# A nanobody interface on the UPF0102 protein HYZ80_00390

The nanobody covered one face of a helix near the target's N terminus, together with a neighbouring loop and the strands on either side of it. The target was the UPF0102 protein HYZ80_00390 from a Candidatus Parcubacteria bacterium.

Target sequence: MPQTQKQFIGRHGEEAAAAFLRRLGYRIIETNWRPRRGRGELDLIASHRGALVFVEVKTRHAAVTPFPAEANITPTKIRHLQQLAARYLLEHPVWQSGPAQIDVIAVEFTEGRAPVIRHWPRAVGAPR

Starting nanobody: EVQLVESGGGLVQAGGSLRLSCVASGITSELLVMAWYRQPPGNERDWVATIIDRLTYYADSVKGRFTVSRDNAKNTLYLQMNSLEPEDTATYYCWDEVLDIWGQGTLVTVSS

Co-folded model of the target and the binder:
Amino acid sequence: MPQTQKQFIGRHGEEAAAAFLRRLGYRIIETNWRPRRGRGELDLIASHRGALVFVEVKTRHAAVTPFPAEANITPTKIRHLQQLAARYLLEHPVWQSGPAQIDVIAVEFTEGRAPVIRHWPRAVGAPR
Amino acid sequence: EVQLVESGGGLVQAGGSLRLSCVASGITSELLVMAWYRQPPGNERDWVATIIDRLTYYADSVKGRFTVSRDNAKNTLYLQMNSLEPEDTATYYCWDEVLDIWGQGTLVTVSS
Repeated sequence: MPQTQKQFIGRHGEEAAAAFLRRLGYRIIETNWRPRRGRGELDLIASHRGALVFVEVKTRHAAVTPFPAEANITPTKIRHLQQLAARYLLEHPVWQSGPAQIDVIAVEFTEGRAPVIRHWPRAVGAPR
Repeated sequence: EVQLVESGGGLVQAGGSLRLSCVASGITSELLVMAWYRQPPGNERDWVATIIDRLTYYADSVKGRFTVSRDNAKNTLYLQMNSLEPEDTATYYCWDEVLDIWGQGTLVTVSS
């Protein structure tokens, strides 16, 4: 799949995930956050009932890559998410003393079929 | 006590148009992730259209003929149906995907 098509599909997935969270009463704080130094990106950062919620968005287009949307993420990705979440907290002291969690949202787009959105709260252990 | 109530169904000749409404009550936030489904007589529910925030998605059978839209001030989801065909005959349902709540449906009958 061309790189621009992957970027387009991923952006639609992140928009769908954000809409899903807002409907549940989450407040979106940031999208596509990158640390001031280092690598990587946090897809969505939200707050809900006083908790800071880091959200990894997995997007699939079933017509291109037949794959059920799932919460499964590799141990390497888990560690990377935890490191990025910890970095965010260091850069944003207002959130350091409160609860934090890492969620996964999977979005599947299939041509001619309804989009599917699944949410796994606390799918990844938070950095504390 | 969130409720969805569809209206606007009826009998229409092929080639005609109808606009369905789905009014939500008891909802405290925007209708951000909503869908229309239809159940033809004797068949299973089929997906028609989805709206996620500003993005819309359509089943192949209705693309170019149907348009889903939302008026958040009125807590209402719409389905504009143009160029209707007898195969569009069904009970139409709106669905709040996040809350997993369905309306009771509105019947659309398209005659030849």

All structures, and all gains or losses in binding, were computed rather than measured. Each design was made from, and compared with, the best one so far, called the working design. Numbering runs sequentially along each chain and follows no antibody scheme. Mutations are always in the binder. Residues numbered 12–25 (the helix region) or 107–117 (the strands and loop) are the target's, and all others are the binder's.

## The helix face and the three CDRs

The first design combined L32Y and V33W in CDR1 with L99Y in CDR3, and was far less likely to bind, by the model. Leu32 had rested on the target's Ala19 and Arg22, Val33 on Ala19, and Leu99 on Arg23. No reliable binding pose emerged. The aromatic rings may have crowded the helix, but their effects could not be separated.

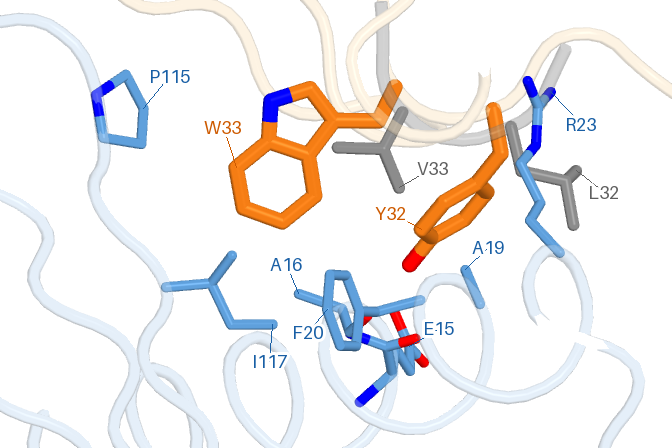
L32Y and V33W near the target's Ala19, Phe20 and Arg23, with old side chains in gray, new ones in orange and target residues in blue. In every panel, a dashed line is a polar contact in that particular model; the text goes by what most predictions agree on, which may be fewer bonds.

E30N, in CDR1, had a negative predicted effect. Both glutamate and asparagine only grazed the target's Arg23, so direct contacts did not explain it. Losing a negative charge near an arginine-rich surface may have mattered.

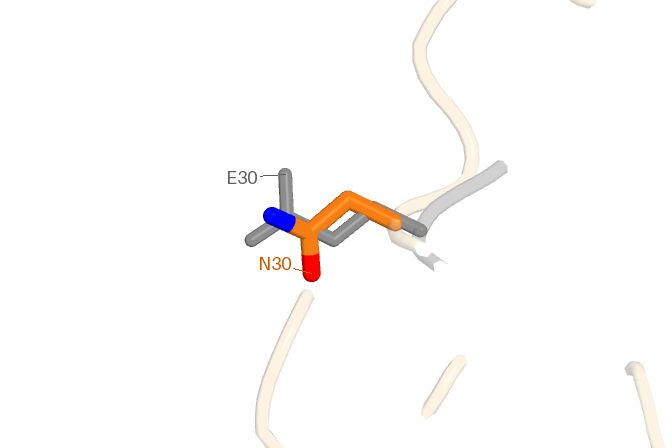
E30N, with no target residue close enough to be drawn.

With I52K in CDR2, the nanobody was expected to be a much weaker binder. Ile52 had lain against the target's Ala16 and Pro115, bridging helix and loop, and the variant could not be placed with confidence. A long, charged side chain was probably a poor match for this nonpolar site.

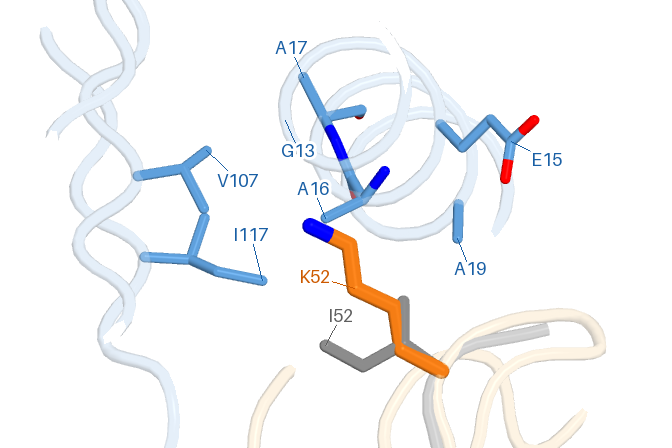
I52K laid onto the earlier design's pose, near the target's Glu15, Ala16, Ala19 and Ile117.

The predicted effect of L32D was strongly negative. The leucine's packing against the target's Ala19 and Arg22 gave way to an uncertain pose. Despite the nearby arginines, a carboxylate presumably could not replace a hydrocarbon lying over alanine.

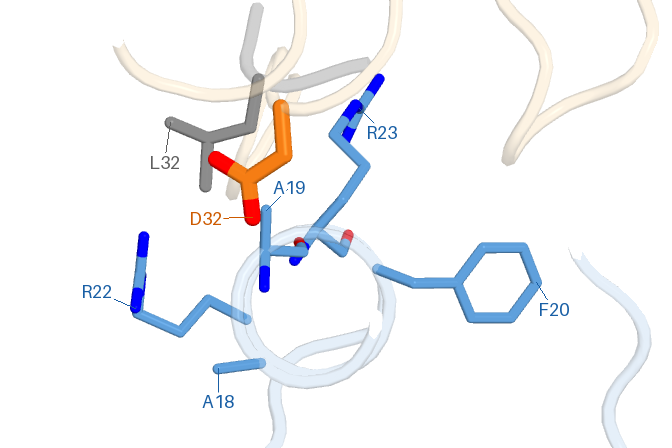
L32D laid onto the earlier design's pose, near the target's Ala19, Arg22 and Arg23.

L32I, at the same position, made binding less likely in the model. Isoleucine kept the contacts with the target's Ala19 and Arg22 and also reached Arg23, so no lost contact accounted for the decline. Branching next to the backbone may have suited this part of CDR1 less well.

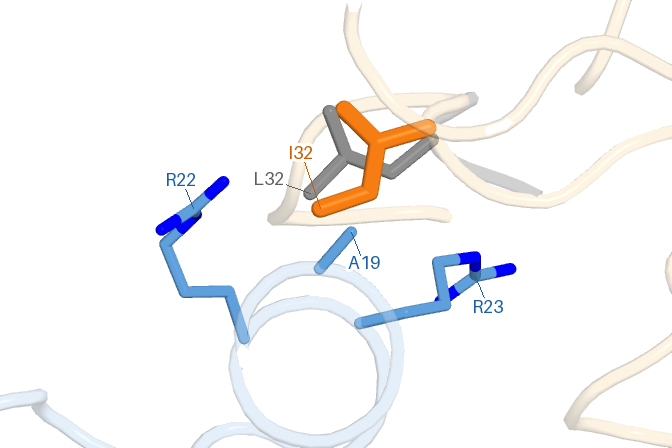
L32I beside the target's Ala19, Arg22 and Arg23.

A design carrying I52F and A59D in CDR2 and V98W in CDR3 was expected to bind much more weakly, and had no dependable pose. Ala59 had made no lasting contact, whereas Ile52 had touched the target's Ala16 and Pro115, and Val98 had nestled against Phe20, Arg23 and Leu24. Excess bulk at either packed site was plausible, though no mutation was isolated.

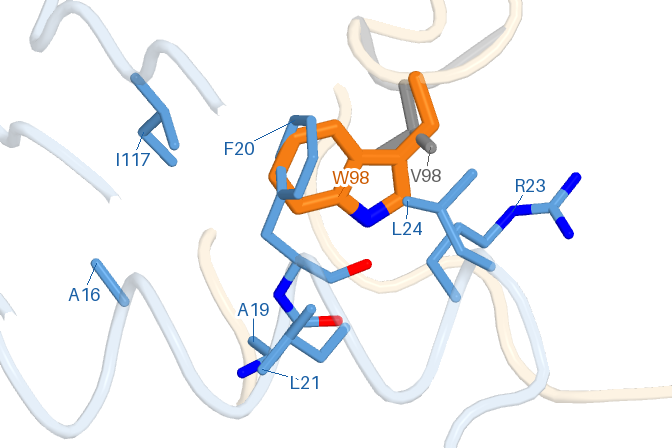
V98W laid onto the earlier design's pose, near the target's Phe20, Arg23 and Leu24.

V98F alone also had a large negative predicted effect. The model no longer settled on a pose, suggesting that the hollow formed by the target's Phe20, Arg23 and Leu24 accommodated valine but not a ring. The starting nanobody remained the working design.

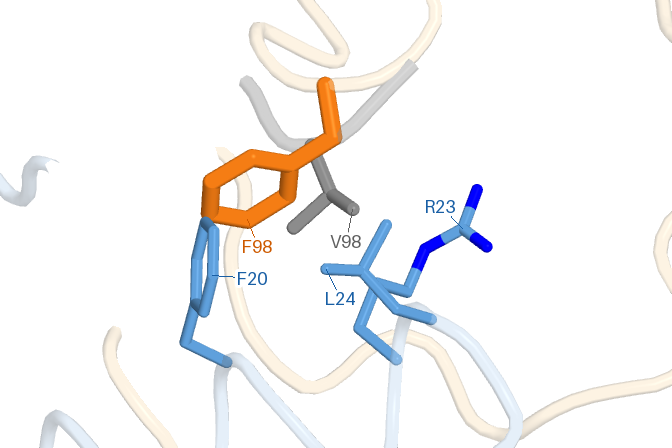
V98F with the target's Phe20, Arg23 and Leu24.

## The rim and centre of the interface

R54S, in CDR2, made the nanobody more likely to bind, by the model. Arg54 had no persistent partner, whereas serine hydrogen-bonded to the target's Glu15 through both its backbone and its side chain. A short polar residue apparently reached this carboxylate better than a long, flexible one, even though the binder's Asp53 now lay near the same negative charge. R54S entered the working design.

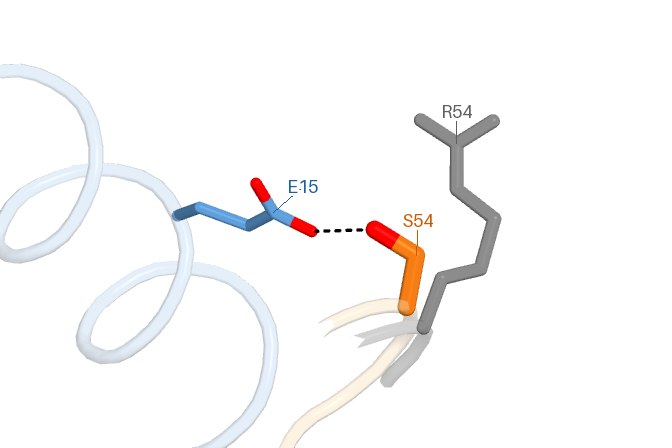
R54S beside the target's Glu15.

V98I was expected to give a far weaker binder. Isoleucine touched the target's Phe20, Arg23 and Leu24 just as valine had, but the binder's Leu32 lost contact with Arg22. One extra methyl group may have been enough to disturb the seating along the helix.

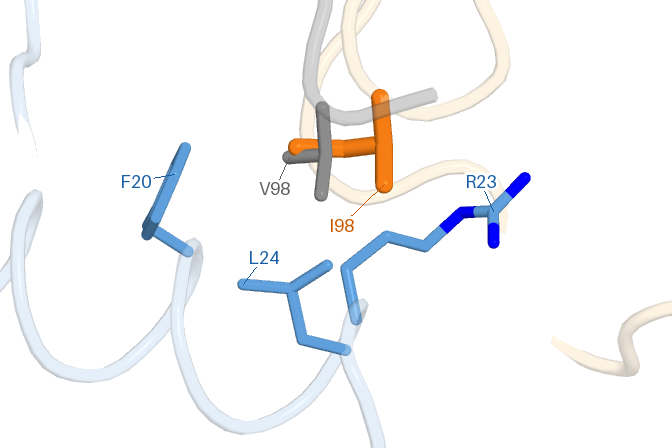
V98I against the target's Phe20, Arg23 and Leu24.

For E30Y, the predicted effect was large and negative. Tyrosine, like glutamate, merely brushed the target's Arg23, and the binder's Glu97 gained a hydrogen bond to the backbone of Ile117. These contacts offered no explanation, but as with E30N, an acidic side chain had been removed.

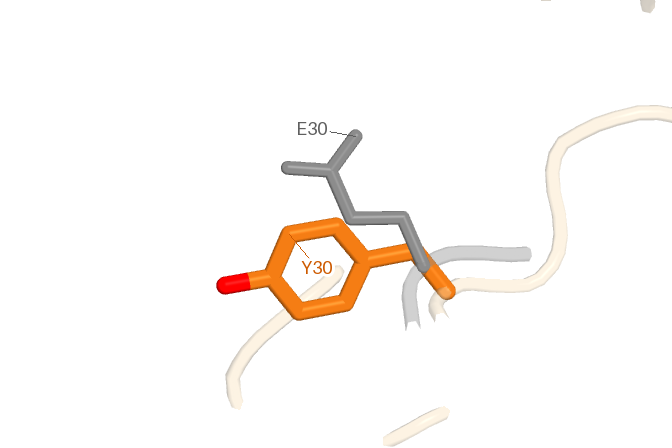
E30Y, with no target residue near enough to appear.

Together, L55V in CDR2 and V98T and L99I in CDR3 left the nanobody much less likely to bind in the model. Leu55 had covered the target's His12 and Glu15, while Val98 and Leu99 had met the helix around Arg23. No trustworthy pose remained. Threonine's hydroxyl may have been unwelcome beside Phe20 and Leu24, but any of the mutations could have contributed.

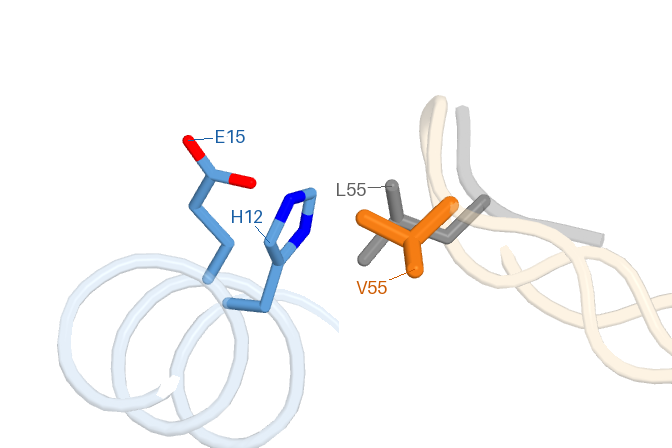
L55V near the target's His12 and Glu15.

## The target's loop and helix arginines

E97Q, in CDR3, was expected to produce a stronger binder. Glutamate had only skimmed the target's Pro115, Val116 and Ile117, whereas glutamine formed a hydrogen bond with the Pro115 backbone. An amide can donate to a backbone carbonyl and a carboxylate cannot, which probably explained the gain. E97Q joined R54S in the working design.

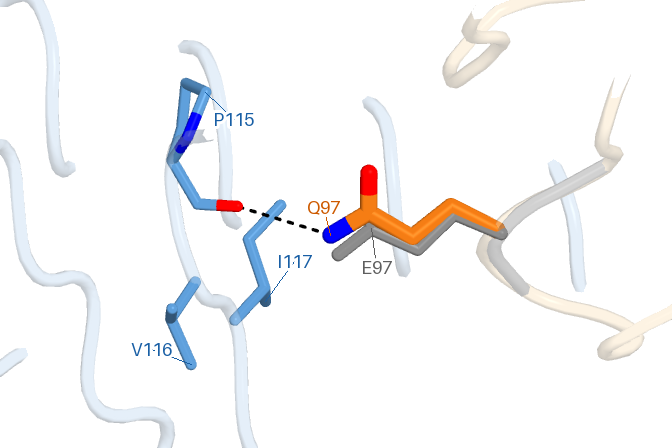
E97Q beside the target's Pro115, Val116 and Ile117.

The combination of L32I in CDR1 with D53G and Y57W in CDR2 had a strongly negative predicted effect. Ile32 again added contact with the target's Arg23, and Trp57 covered Phe109 and Pro115 as tyrosine had. Glycine removed the repulsion between Asp53 and Glu15, but also the salt bridge to Arg22. The binder's Trp47 and Gln97 both lost hold of Pro115. L32I had already been unfavorable alone, and the shares of the other mutations were unknown.

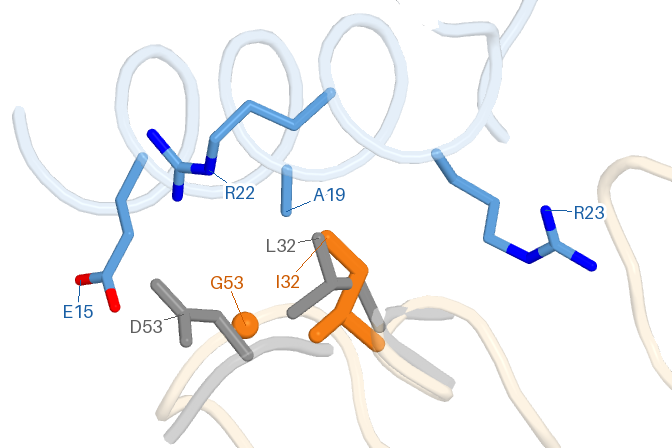
L32I and D53G with the target's Glu15, Ala19, Arg22 and Arg23.

S29Q, in CDR1, left predicted binding essentially unchanged. Serine's hydrogen bond to the target's Arg23 was exchanged for packing against Arg23 and Gly25. Elsewhere, both the unfavorable approach of Asp53 to Glu15 and the Ser54 side-chain bond to Glu15 disappeared. Gains and losses may have cancelled, and the mutation was not kept.

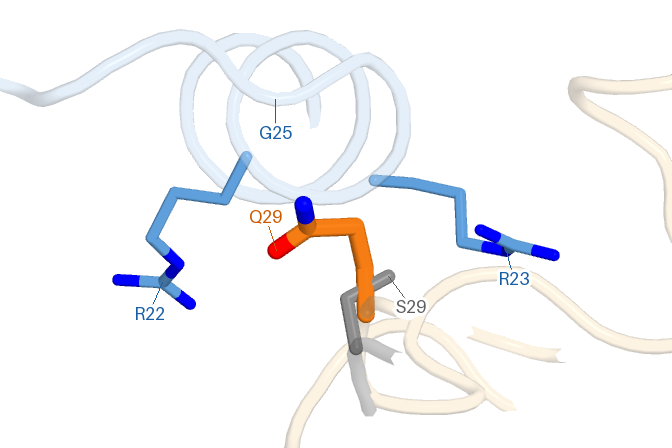
S29Q near the target's Arg22, Arg23 and Gly25.

By the model, I52L made binding far less likely. Leucine retained the target's Ala16 and Pro115 and added Ile117, but the binder's Gln97 lost its hydrogen bond to the Pro115 backbone. Since the two side chains are isomers, this site appeared to select for shape as well as hydrophobicity.

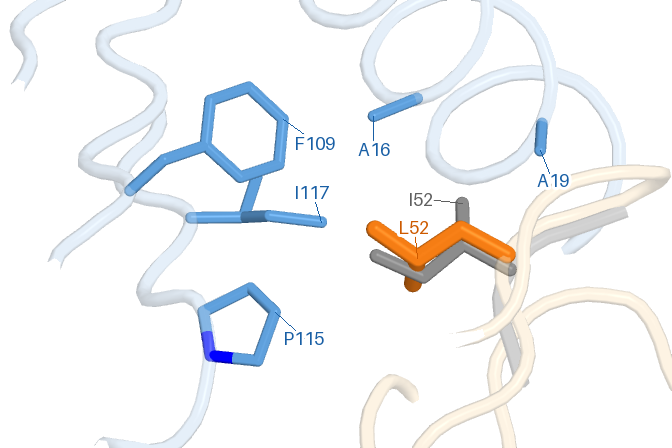
I52L among the target's Ala16, Ala19, Phe109, Pro115 and Ile117.

With D96E in CDR3, the expected result was a weaker binder. Asp96 had formed a salt bridge with the target's Arg23, but glutamate found no stable partner and the pose moved. The binder's Glu30 and the Leu31 backbone engaged Arg23 instead, Ser29 released it, and Leu32 slid from Ala19 and Arg22 to Phe20. The original bridge seemingly depended on aspartate's shorter reach.

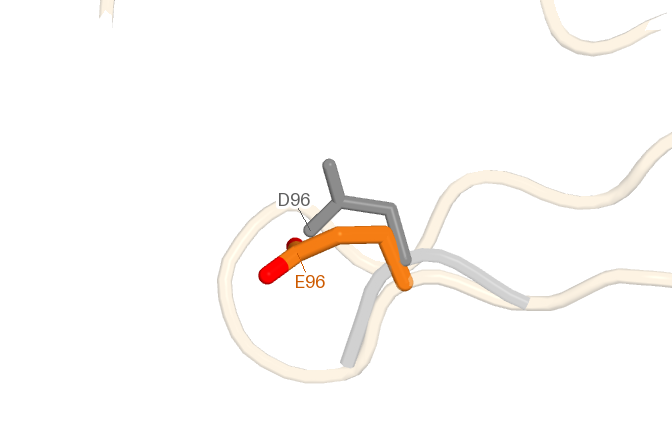
D96E, with the old binder laid onto the new pose and no target residue close enough to be drawn.

## CDR1 and CDR2 along the helix

I27D and L32P in CDR1, made together with L55H in CDR2, had a positive predicted effect. Asp27 lightly touched the target's Arg23, where isoleucine had made no regular contact. Pro32 stayed on Ala19 and traded Arg22 for Arg23, while the binder's Glu30 gained a salt bridge with Arg22. His55 still packed against His12 and now hydrogen-bonded to both His12 and Glu15.

Ser29 and the Ser54 side chain lost their hydrogen bonds, and Asp53 no longer crowded Glu15. Better polar pairing at both ends of the helix face may have driven the gain, but no single mutation could be credited. All three were carried into the working design.

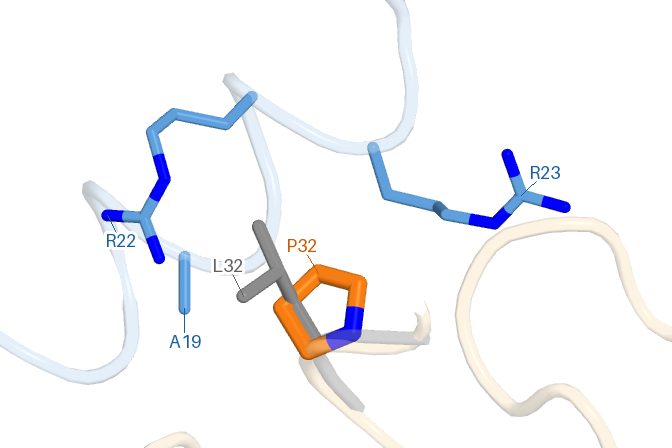
L32P against the target's Ala19, Arg22 and Arg23.

A design with T28I and P32T in CDR1 and I52V in CDR2 was expected to be a much weaker binder. Ile28 could only lean on the target's Arg23, to which threonine had hydrogen-bonded. Thr32 replaced proline's packing with a hydrogen bond to the Ala19 backbone, and Val52 kept Ala16 but fell short of Pro115. The Glu30–Arg22 salt bridge and the Gln97–Pro115 bond were also lost. New contacts along the helix apparently did not compensate, and the cost could not be assigned to one mutation.

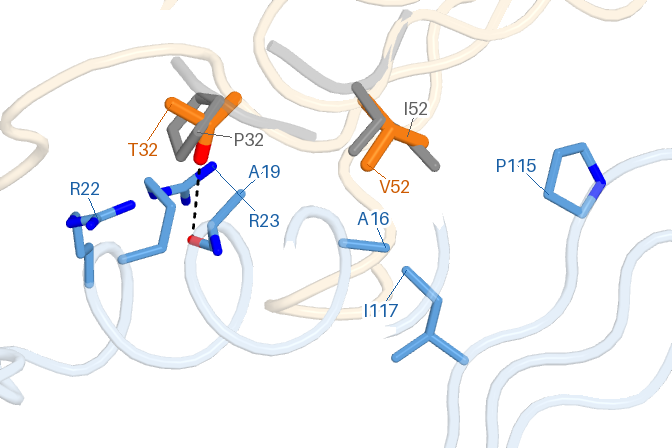
P32T and I52V with the target's Ala16, Ala19, Arg22, Arg23, Pro115 and Ile117.

P32L and H55L, which restored the starting residues, were combined with Y57F, and the nanobody became less likely to bind in the model. The pose shifted, placing Leu32 on the target's Phe20, Arg23 and Leu24, and Leu55 on Glu15, Ala16 and Ala19. The histidine's hydrogen bonds and the Glu30–Arg22 salt bridge were gone, while Phe57 preserved the packing on Phe109 and Pro115. This was consistent with Pro32 or His55 helping to position the binder, although an effect of the missing tyrosine hydroxyl could not be excluded.

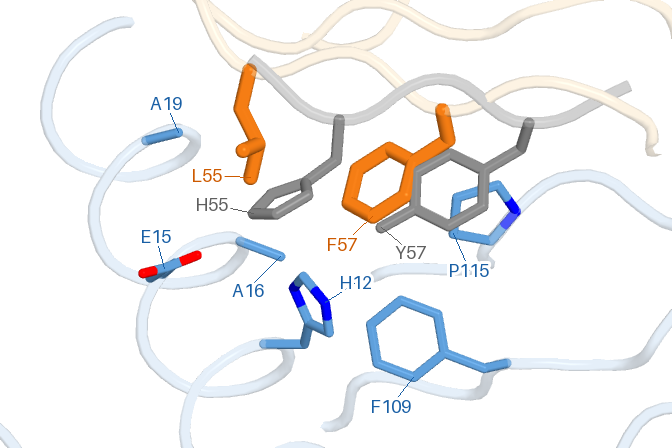
Y57F and H55L with the target's His12, Glu15, Ala16, Ala19, Phe109 and Pro115.

## The complex as a whole

The best design carried I27D, L32P, R54S, L55H and E97Q. It was expected to be a far stronger binder than the starting nanobody, and its interface was modelled with confidence.

Final nanobody: EVQLVESGGGLVQAGGSLRLSCVASGDTSELPVMAWYRQPPGNERDWVATIIDSHTYYADSVKGRFTVSRDNAKNTLYLQMNSLEPEDTATYYCWDQVLDIWGQGTLVTVSS

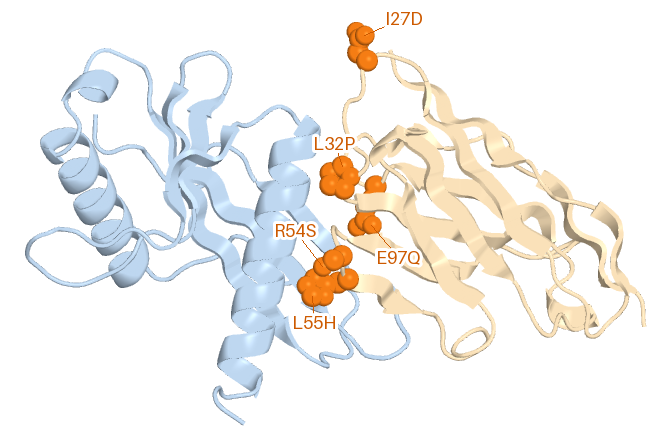
The whole final complex, with the target in pale blue, the binder in pale orange and side chains that differ from the start as orange spheres.

At the centre of this surface, the predictions favored closely fitted nonpolar side chains: isoleucine at binder position 52 between the target's Ala16 and Pro115, and valine at 98 against Phe20, Arg23 and Leu24. Pro32 and Val33 covered Ala19, with proline supported only in combination. Trp47, Thr50 and Tyr57 lay over the target's loop, and Leu99 rested on Arg23.

Around that centre, they favored acids facing the target's arginines, with Glu30 and Asp53 on Arg22 and the short Asp96 on Arg23, which Thr28 also hydrogen-bonded. Neutral hydrogen-bond donors suited the other edges: glutamine at 97 for the Pro115 backbone, and serine at 54 and, less certainly, histidine at 55 near His12 and Glu15. The framework's Lys63 paired with the target's Glu111, although Asp60 brought a like charge close by.

The predictions argued against extra bulk at 98, charge at 32 or 52, neutralizing Glu30 and lengthening Asp96. Even conservative hydrophobic swaps in the centre were disfavored, so the computed preference was for exact fit over a larger area of contact.